# Side-chain swaps in a minibinder against a Flavobacterium sorting domain

An isoleucine on one of the target's strands stood out in the starting complex, because a single binder helix both covered its side chain and hydrogen-bonded to its backbone. The target was a T9SS type A sorting domain-containing protein from Flavobacterium, possibly one domain of it, and the binder was a 90-residue helical minibinder. All structures and outcomes were computed, and none was measured in a laboratory.

Target sequence: MSFDVQVAIALSPNPSNGELIKINSNLELDVIELYAVNGQLVQKIEQPTRVGEVYELKNLEKGFYLAKITTGAQSVIKKIIVQ

Starting binder: SSKELAEALYEKLVKIARKVAEEAVKKGASEDEVENRVLYVLFDILKDPNRRDVYTPEEYEAFLKSSEMIGRFMERIDEVVEEVVEELSQ

Predicted complex (target, then binder):
């Protein structure tokens, strides 16, 4: 039985106004990397802290982003819309 | 025109997304795994401003400067994945 890391990590709200995006997961996340669509690294959070099962991204400017989230040997990519 | 250039890249990316999704579904990927693979491939393309096998510099610039086109594209990815999964899987 395989574990689907993509299902275990959820972002809300999406779309967002950018003030706060919650990443909900019971997984220990090692790194969160936020990229602009052109590949520019906008933010990198190593060893992110969580409260309960929530990690936070704050104060994002309007735009479109790709979040690469790493946990253990696995990574997933999620799209983020800030409008 | 800039709109036509952005649309050209949009259509190329959608076509690539569909092919990647089809391949993933045929290998037994779940819908979420399919989307993740599609996003990795498309990001690999878009983060490289020199992918002349996919786009011209003019198409790249026009696409990245059009928030409307990028937004349509980000929404279209969800639709492509859903369509392919429904079409090819049980």
């Amino acid at each position: 039985m395989s574990f689907d890391v993509q299902v275990a990590i959820a972002l809300s709200p999406n779309p967002s106004n950018g003030e706060l995006i919650k990443i909900n997961s019971n997984l220990e996340l090692d790194v969160i990397e936020l990229y602009a669509v052109n590949g520019q690294l906008v933010q990198k959070i190593e060893q992110p802290t969580r409260v309960g099962e929530v990690y936070e991204l704050k104060n994002l400017e309007k735009g479109f982003y790709l979040a690469k989230i790493t946990t253990g040997a696995q990574s997933v990519i999620k799209k983020i819309i800030v409008q | 025109s800039s709109k036509e250039l952005a649309e050209a890249l949009y259509e190329k990316l959608v076509k690539i997304a569909r092919k990647v999704a089809e391949e993933a579904v045929k290998k037994g990927a779940s819908e979420d795994e399919v989307e993740n693979r599609v996003l990795y491939v498309l990001f690999d393309i878009l983060k490289d401003p020199n992918r002349r096998d996919v786009y011209t510099p003019e198409e790249y610039e026009a696409f990245l400067k059009s928030s409307e086109m990028i937004g349509r594209f980000m929404e279209r990815i969800d639709e492509v994945v859903e369509e392919v999964v429904e079409e090819l899987s049980q």

That isoleucine was target I77. On binder helix 2, L39, Y40 and F43 lay against it, and N36 bonded to its backbone. Binder L46 and L64 met the target loop at V37 and N38, while helix 4 set I70 and M74 against target F64 and paired D78 with target K79. Each round applied swaps to the parent sequence, the best binder up to that point.

## 1. Y40H/K47I

Y40H/K47I, applied to this binder, yielded predicted binding equivalent to that of the parent sequence, which was retained. On helix 2, H40 still touched target I77 but exchanged the tyrosine's contact with V76 for packing and a backbone hydrogen bond at S75. Binder K47 had only grazed the target loop, whereas the nonpolar I47 settled against target Y35, V37, G39 and L66. The added packing brought no net gain.

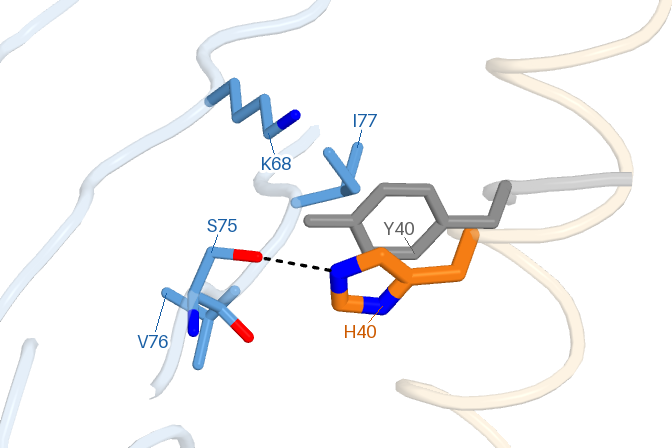
Binder Y40H beside target K68, S75, V76 and I77, with the old side chain gray, the new one orange and target residues blue. Each close-up shows one of several predicted models, with close polar atoms joined by dashes; the discussion ignores those that don't recur across predictions.

## 2. L39I/Y40W

Here L39I/Y40W kept predicted binding steady, and the parent sequence stayed. Binder I39 met target I77 and K79 as the leucine had. The larger ring of W40 held on to target V76 and I77 and extended to K68 and S75, so extra aromatic surface appeared to offer little here.

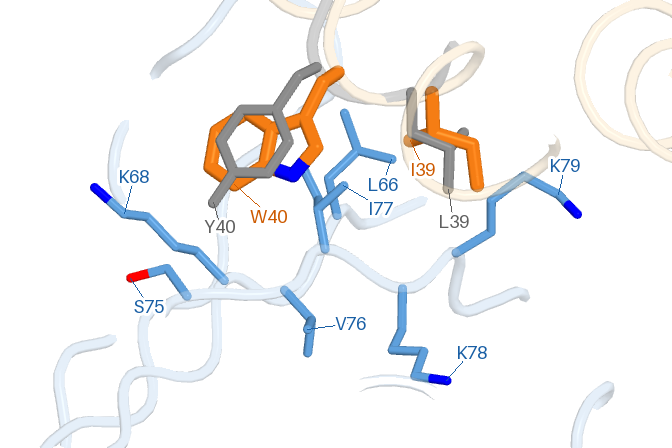
Binder Y40W and L39I near target L66, K68 and S75 through K79.

## 3. S30D/N36D/K47R/L64E

With S30D/N36D/K47R/L64E in place, predicted binding was far weaker than for the parent sequence, and the swaps were discarded. Binder S30, in a loop, had hydrogen-bonded to target D4, but D30 put a like charge beside it. Binder D36 kept the backbone bond to target I77 while losing Q6, and R47 remained peripheral. On helix 3, E64 added a hydrogen bond to target N38. Charge repulsion and the cost of partly burying carboxylates were both plausible causes.

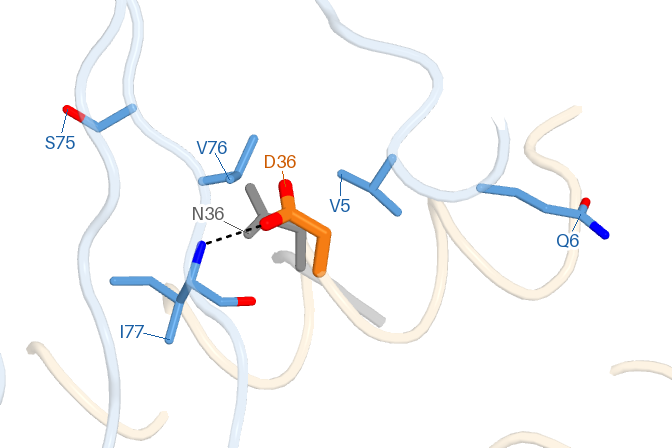
Binder N36D with target V5, Q6, S75, V76 and I77.

## 4. E33D/L39I/L46I/K47Y

E33D/L39I/L46I/K47Y within the binding helix strongly disfavored predicted binding and was rejected. In the parent sequence, E33 lay near target D4, L39 covered target I77 and K79, L46 met target V37, and K47 skirted the loop. The variant could not be placed reliably on the target, so no new contacts were available to explain the loss.

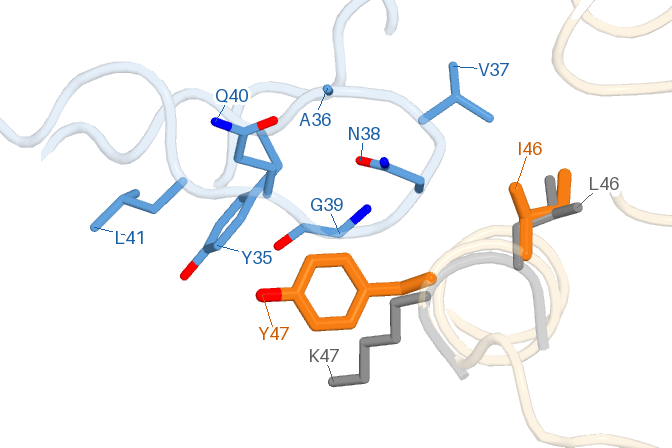
Binder K47Y and L46I, laid onto the earlier design's pose, beside target Y35 through L41.

## 5. L39I/L46M/L64E/I77V

L39I/L46M/L64E/I77V yielded a much looser binder in the prediction and was dropped. Binder I39 and M46 preserved their predecessors' contacts, while shortening the binder's own I77, on helix 4, removed a faint touch on target K79. Binder Y40 slipped off target V76. As in round 3, E64 hydrogen-bonded to target N38 amid a large loss, hinting that a charge suited this position less than leucine did.

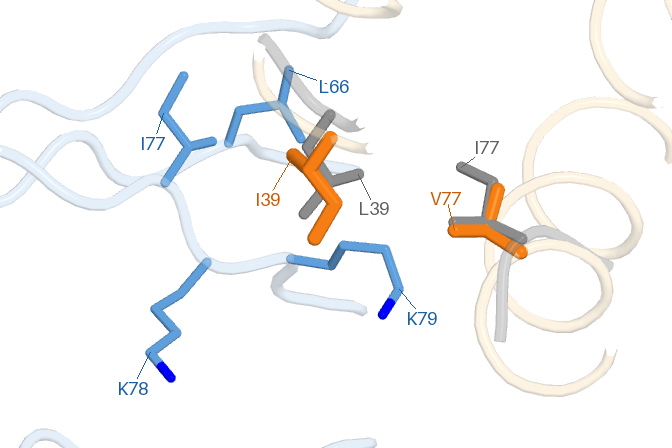
Binder L39I and I77V facing target L66, I77, K78 and K79.

## 6. L46A/K47R

Here L46A/K47R lowered predicted binding, leaving the parent sequence unchanged. Binder L46 had rested on target V37, which the small alanine scarcely reached. Binder R47 moved against target G39 but brought its positive charge near target K68. Lost hydrophobic contact, repulsion or both could have been responsible.

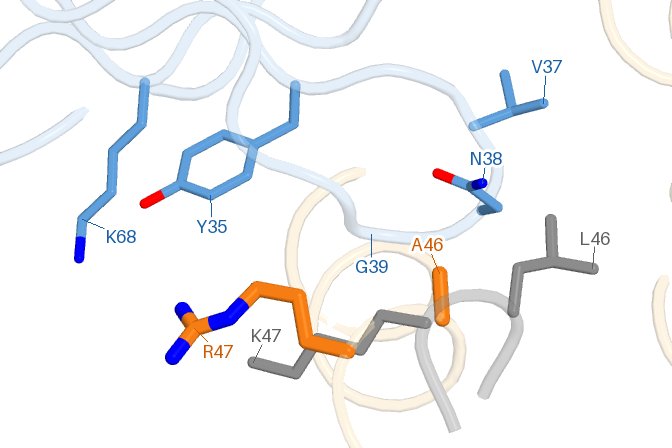
Binder K47R and L46A near target Y35, V37, N38, G39 and K68.

## 7. G71S/M74A

With G71S/M74A in place, modelled binding was weaker than for the parent sequence, and neither swap was kept. On helix 4, S71 lost the glycine's marginal contact with target F64. Binder A74 still met F64 and gained target I81, but gave up the methionine's packing and backbone hydrogen bond with target K79. The long, flexible methionine probably spanned this surface better.

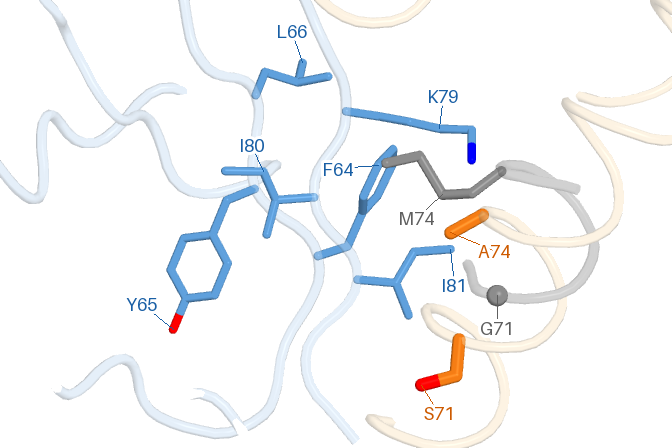
Binder M74A and G71S opposite target F64, Y65, L66, K79, I80 and I81.

## 8. L5D/F43H

L5D/F43H favored predicted binding, and the variant became the parent sequence. Binder position 5, on helix 1, made no stable target contact before or after. Binder H43 kept the phenylalanine's contacts with target Y35, L66 and I77 but not G39, while binder Y40 gained target S75. A smaller, more polar ring may have suited the edge of this hydrophobic patch, although the contacts did not clearly explain the gain and L5D could have contributed.

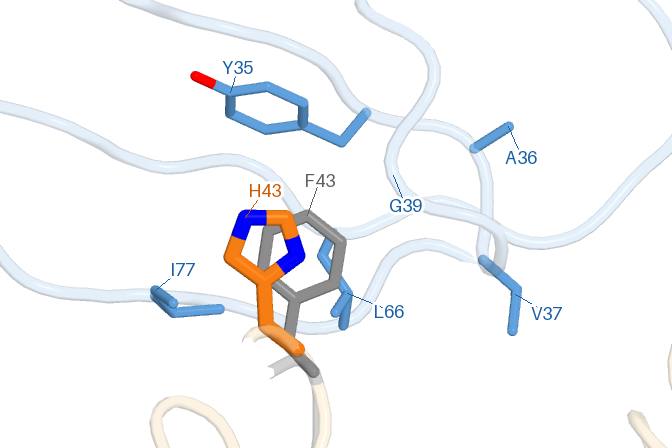
Binder F43H among target Y35, A36, V37, G39, L66 and I77.

## 9. E7R/N36S/Y40A/Y60R

E7R/N36S/Y40A/Y60R yielded a binder predicted to be tighter, and all four swaps entered the parent sequence. Binder position 7 stayed clear of the target. Binder S36 shed the asparagine's packing on target Q6 and V76 but preserved the backbone bond to I77. Binder A40 surrendered nearly all of the tyrosine's contacts with target K68 and S75 through I77, including a backbone bond to S75. On helix 3, R60 bonded to the backbone of target N38, which the tyrosine had only brushed.

Elsewhere, binder H43 left target I77 and M74 lost its backbone bond to target K79. Smaller side chains may have let helix 2 sit more comfortably while the arginine secured the loop, but no swap was isolated.

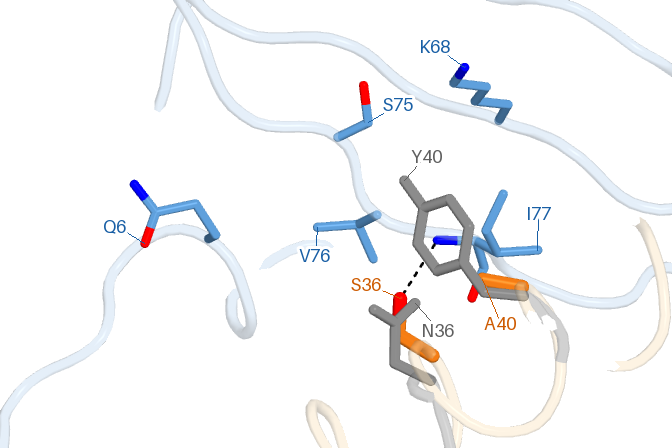
Binder N36S and Y40A beside target Q6, K68, S75, V76 and I77.

## 10. E33Q/S67R

Here E33Q/S67R left predicted binding level, and it was not adopted. Binder Q33 removed the negative charge near target D4 and only lightly touched F3 and V5. On helix 4, R67 lay against target F64, which the serine had hardly reached, and binder I70 gained target V37. These changes brought no net benefit.

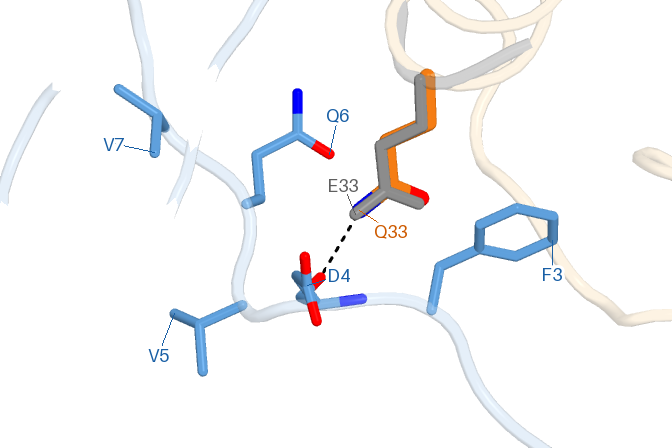
Binder E33Q alongside target F3 through V7.

## 11. S30N/E33Q

With S30N/E33Q in place, computed binding was about the same as for the parent sequence, which stood. Binder S30 no longer held target D4 in this background, and N30 found no stable partner either. Binder Q33 rested on target Q6. The repulsion it removed had probably been mild.

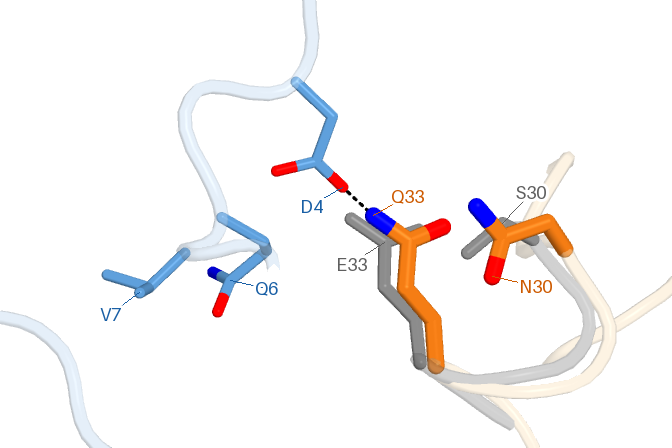
Binder E33Q and S30N near target D4, Q6 and V7.

## 12. E33L/L39V/S67R/I70L

E33L/L39V/S67R/I70L strongly disfavored predicted binding and was set aside. Binder L33 merely grazed target Q6. The shorter V39 kept target I77 and K79 but exchanged K78 for L66, and binder H43 formed backbone bonds to target A36 and V37. Binder R67 and L70 both met target F64. Since S67R had been tolerated in round 10, suspicion fell on the other swaps, though the contacts did not account for so large a loss.

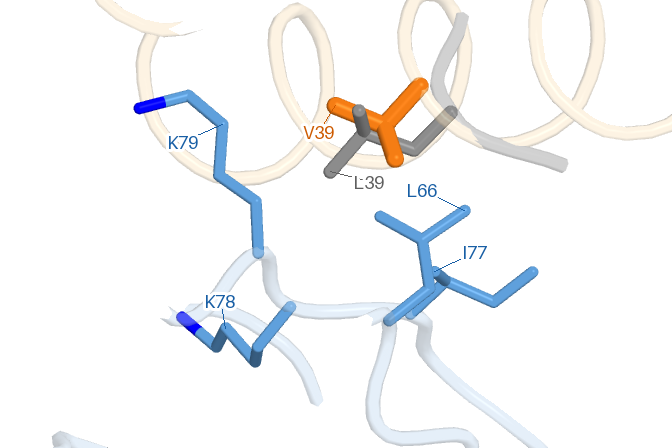
Binder L39V against target L66, I77, K78 and K79.

## 13. D32F/L46F/I70V/D78M

D32F/L46F/I70V/D78M yielded a looser modelled binder, so the parent sequence remained. Binder F32 and F46 turned glancing contacts into packing, on target Q6 and on V37 and N38 respectively, and V70 reached target V37 as well as F64. However, M78 could not form the aspartate's salt bridge with target K79, and binder M74 stopped packing on that lysine despite regaining its backbone bond. The added nonpolar contact may have failed to repay the lost charge pair.

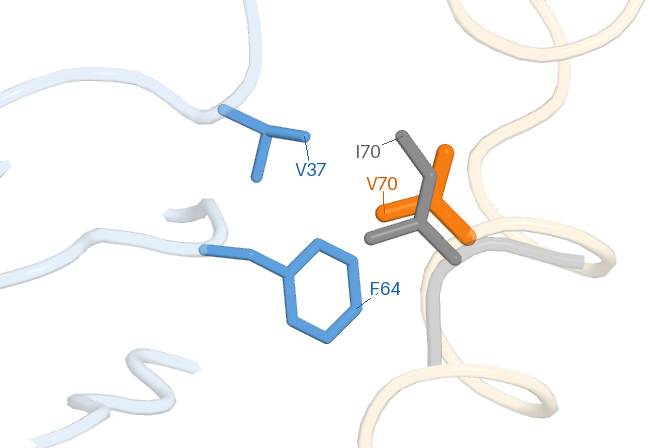
Binder I70V with target V37 and F64.

## 14. E33Q/E58K

Here E33Q/E58K held predicted binding steady and was not carried forward. Binder Q33 replaced the like-charge approach to target D4 with a bond to its backbone, and also met target F3. Position 58, on binder helix 3, stayed away from the target. The glutamine's changing partners across rounds suggested a loosely held edge of the interface.

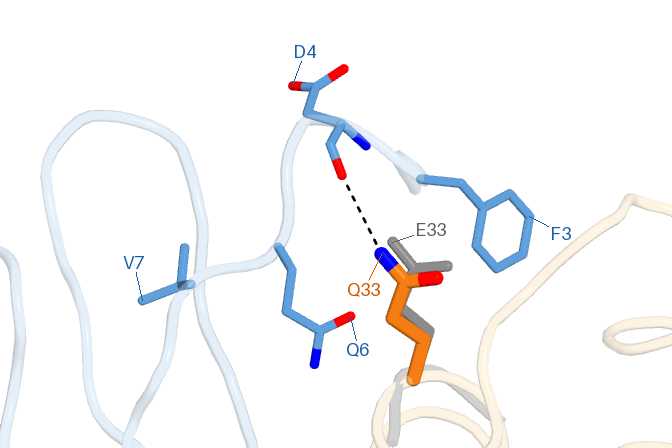
Binder E33Q near target F3, D4, Q6 and V7.

## 15. L39F/H43F/K47E/L64M

With L39F/H43F/K47E/L64M in place, predicted binding was far weaker than for the parent sequence, and the variant was rejected. The swaps replaced binder L39 on target I77 through K79, H43 on target Y35 and L66, and K47 and L64 beside the target loop. No dependable complex emerged. Crowding by the larger ring at binder position 39 was conceivable, but there were no contacts to confirm it.

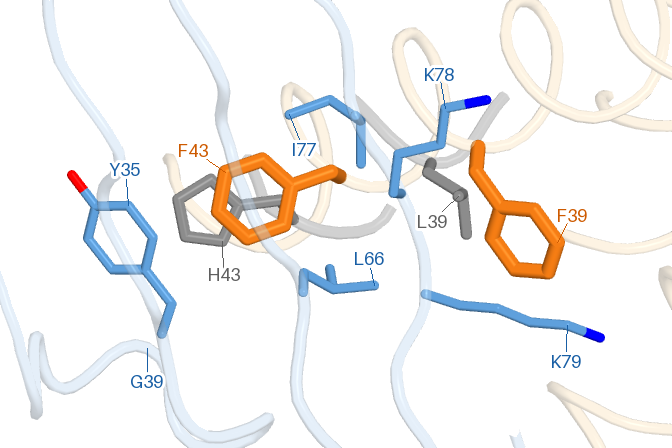
Binder H43F and L39F with target Y35, G39, L66, I77, K78 and K79.

## 16. S36D/K47E/L64Y/G71P

S36D/K47E/L64Y/G71P strongly disfavored predicted binding and was discarded. Binder D36 gained packing on target Q6 and V76 and a salt bridge with K78, but lost the serine's backbone bond to I77. Binder E47 remained marginal, and Y64 kept target N38 while losing V37. Binder P71 pressed on target F64, but proline lacks a backbone amide hydrogen and may have distorted helix 4.

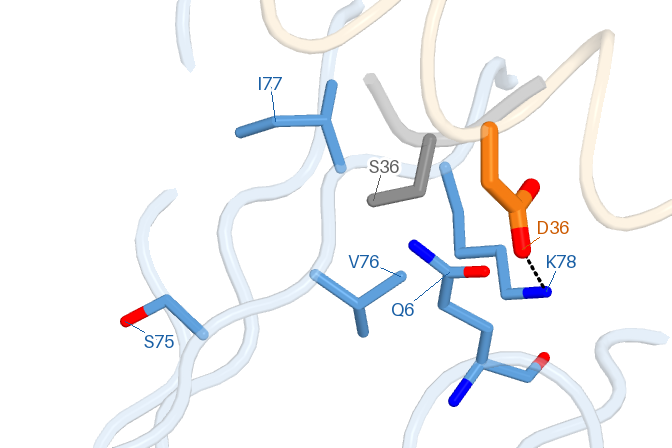
Binder S36D beside target Q6 and S75 through K78.

## What the target wants from a binder

The best design came from round 9 and carried L5D/E7R/N36S/Y40A/F43H/Y60R. It was predicted to bind better than the starting binder, with a confidently modelled interface.

Final binder: SSKEDARALYEKLVKIARKVAEEAVKKGASEDEVESRVLAVLHDILKDPNRRDVYTPEEREAFLKSSEMIGRFMERIDEVVEEVVEELSQ

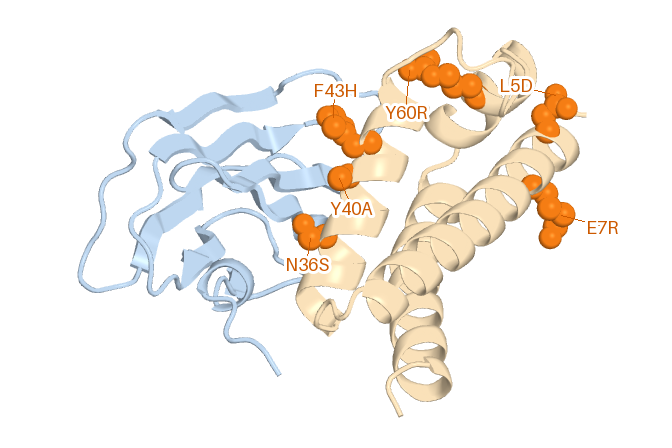
The whole final complex, with the target pale blue, the binder pale orange and side chains that differ from the start as orange spheres.

Because swaps always came in groups, preferences at single positions remained inferences. On binder helix 2, the predictions favored a small, neutral hydrogen-bonding residue at 36 for the backbone of target I77, leucine at 39 over target I77 through K79, and histidine at 43 against target Y35 and L66. Position 40 needed no bulk. At the target's V37 and N38 loop, they favored binder arginine at 60 and leucines at 46 and 64, and every variant replacing either leucine fared worse. On helix 4, they favored I70 and M74 over target F64, with an acidic residue at 78 for target K79.

The predictions disfavored variants carrying aspartate at binder position 36, an added acid beside target D4, valine or phenylalanine at 39, or a replacement for G71. Neutralizing binder E33 with glutamine offered no gain, and extra contacts alone were a poor guide to predicted binding.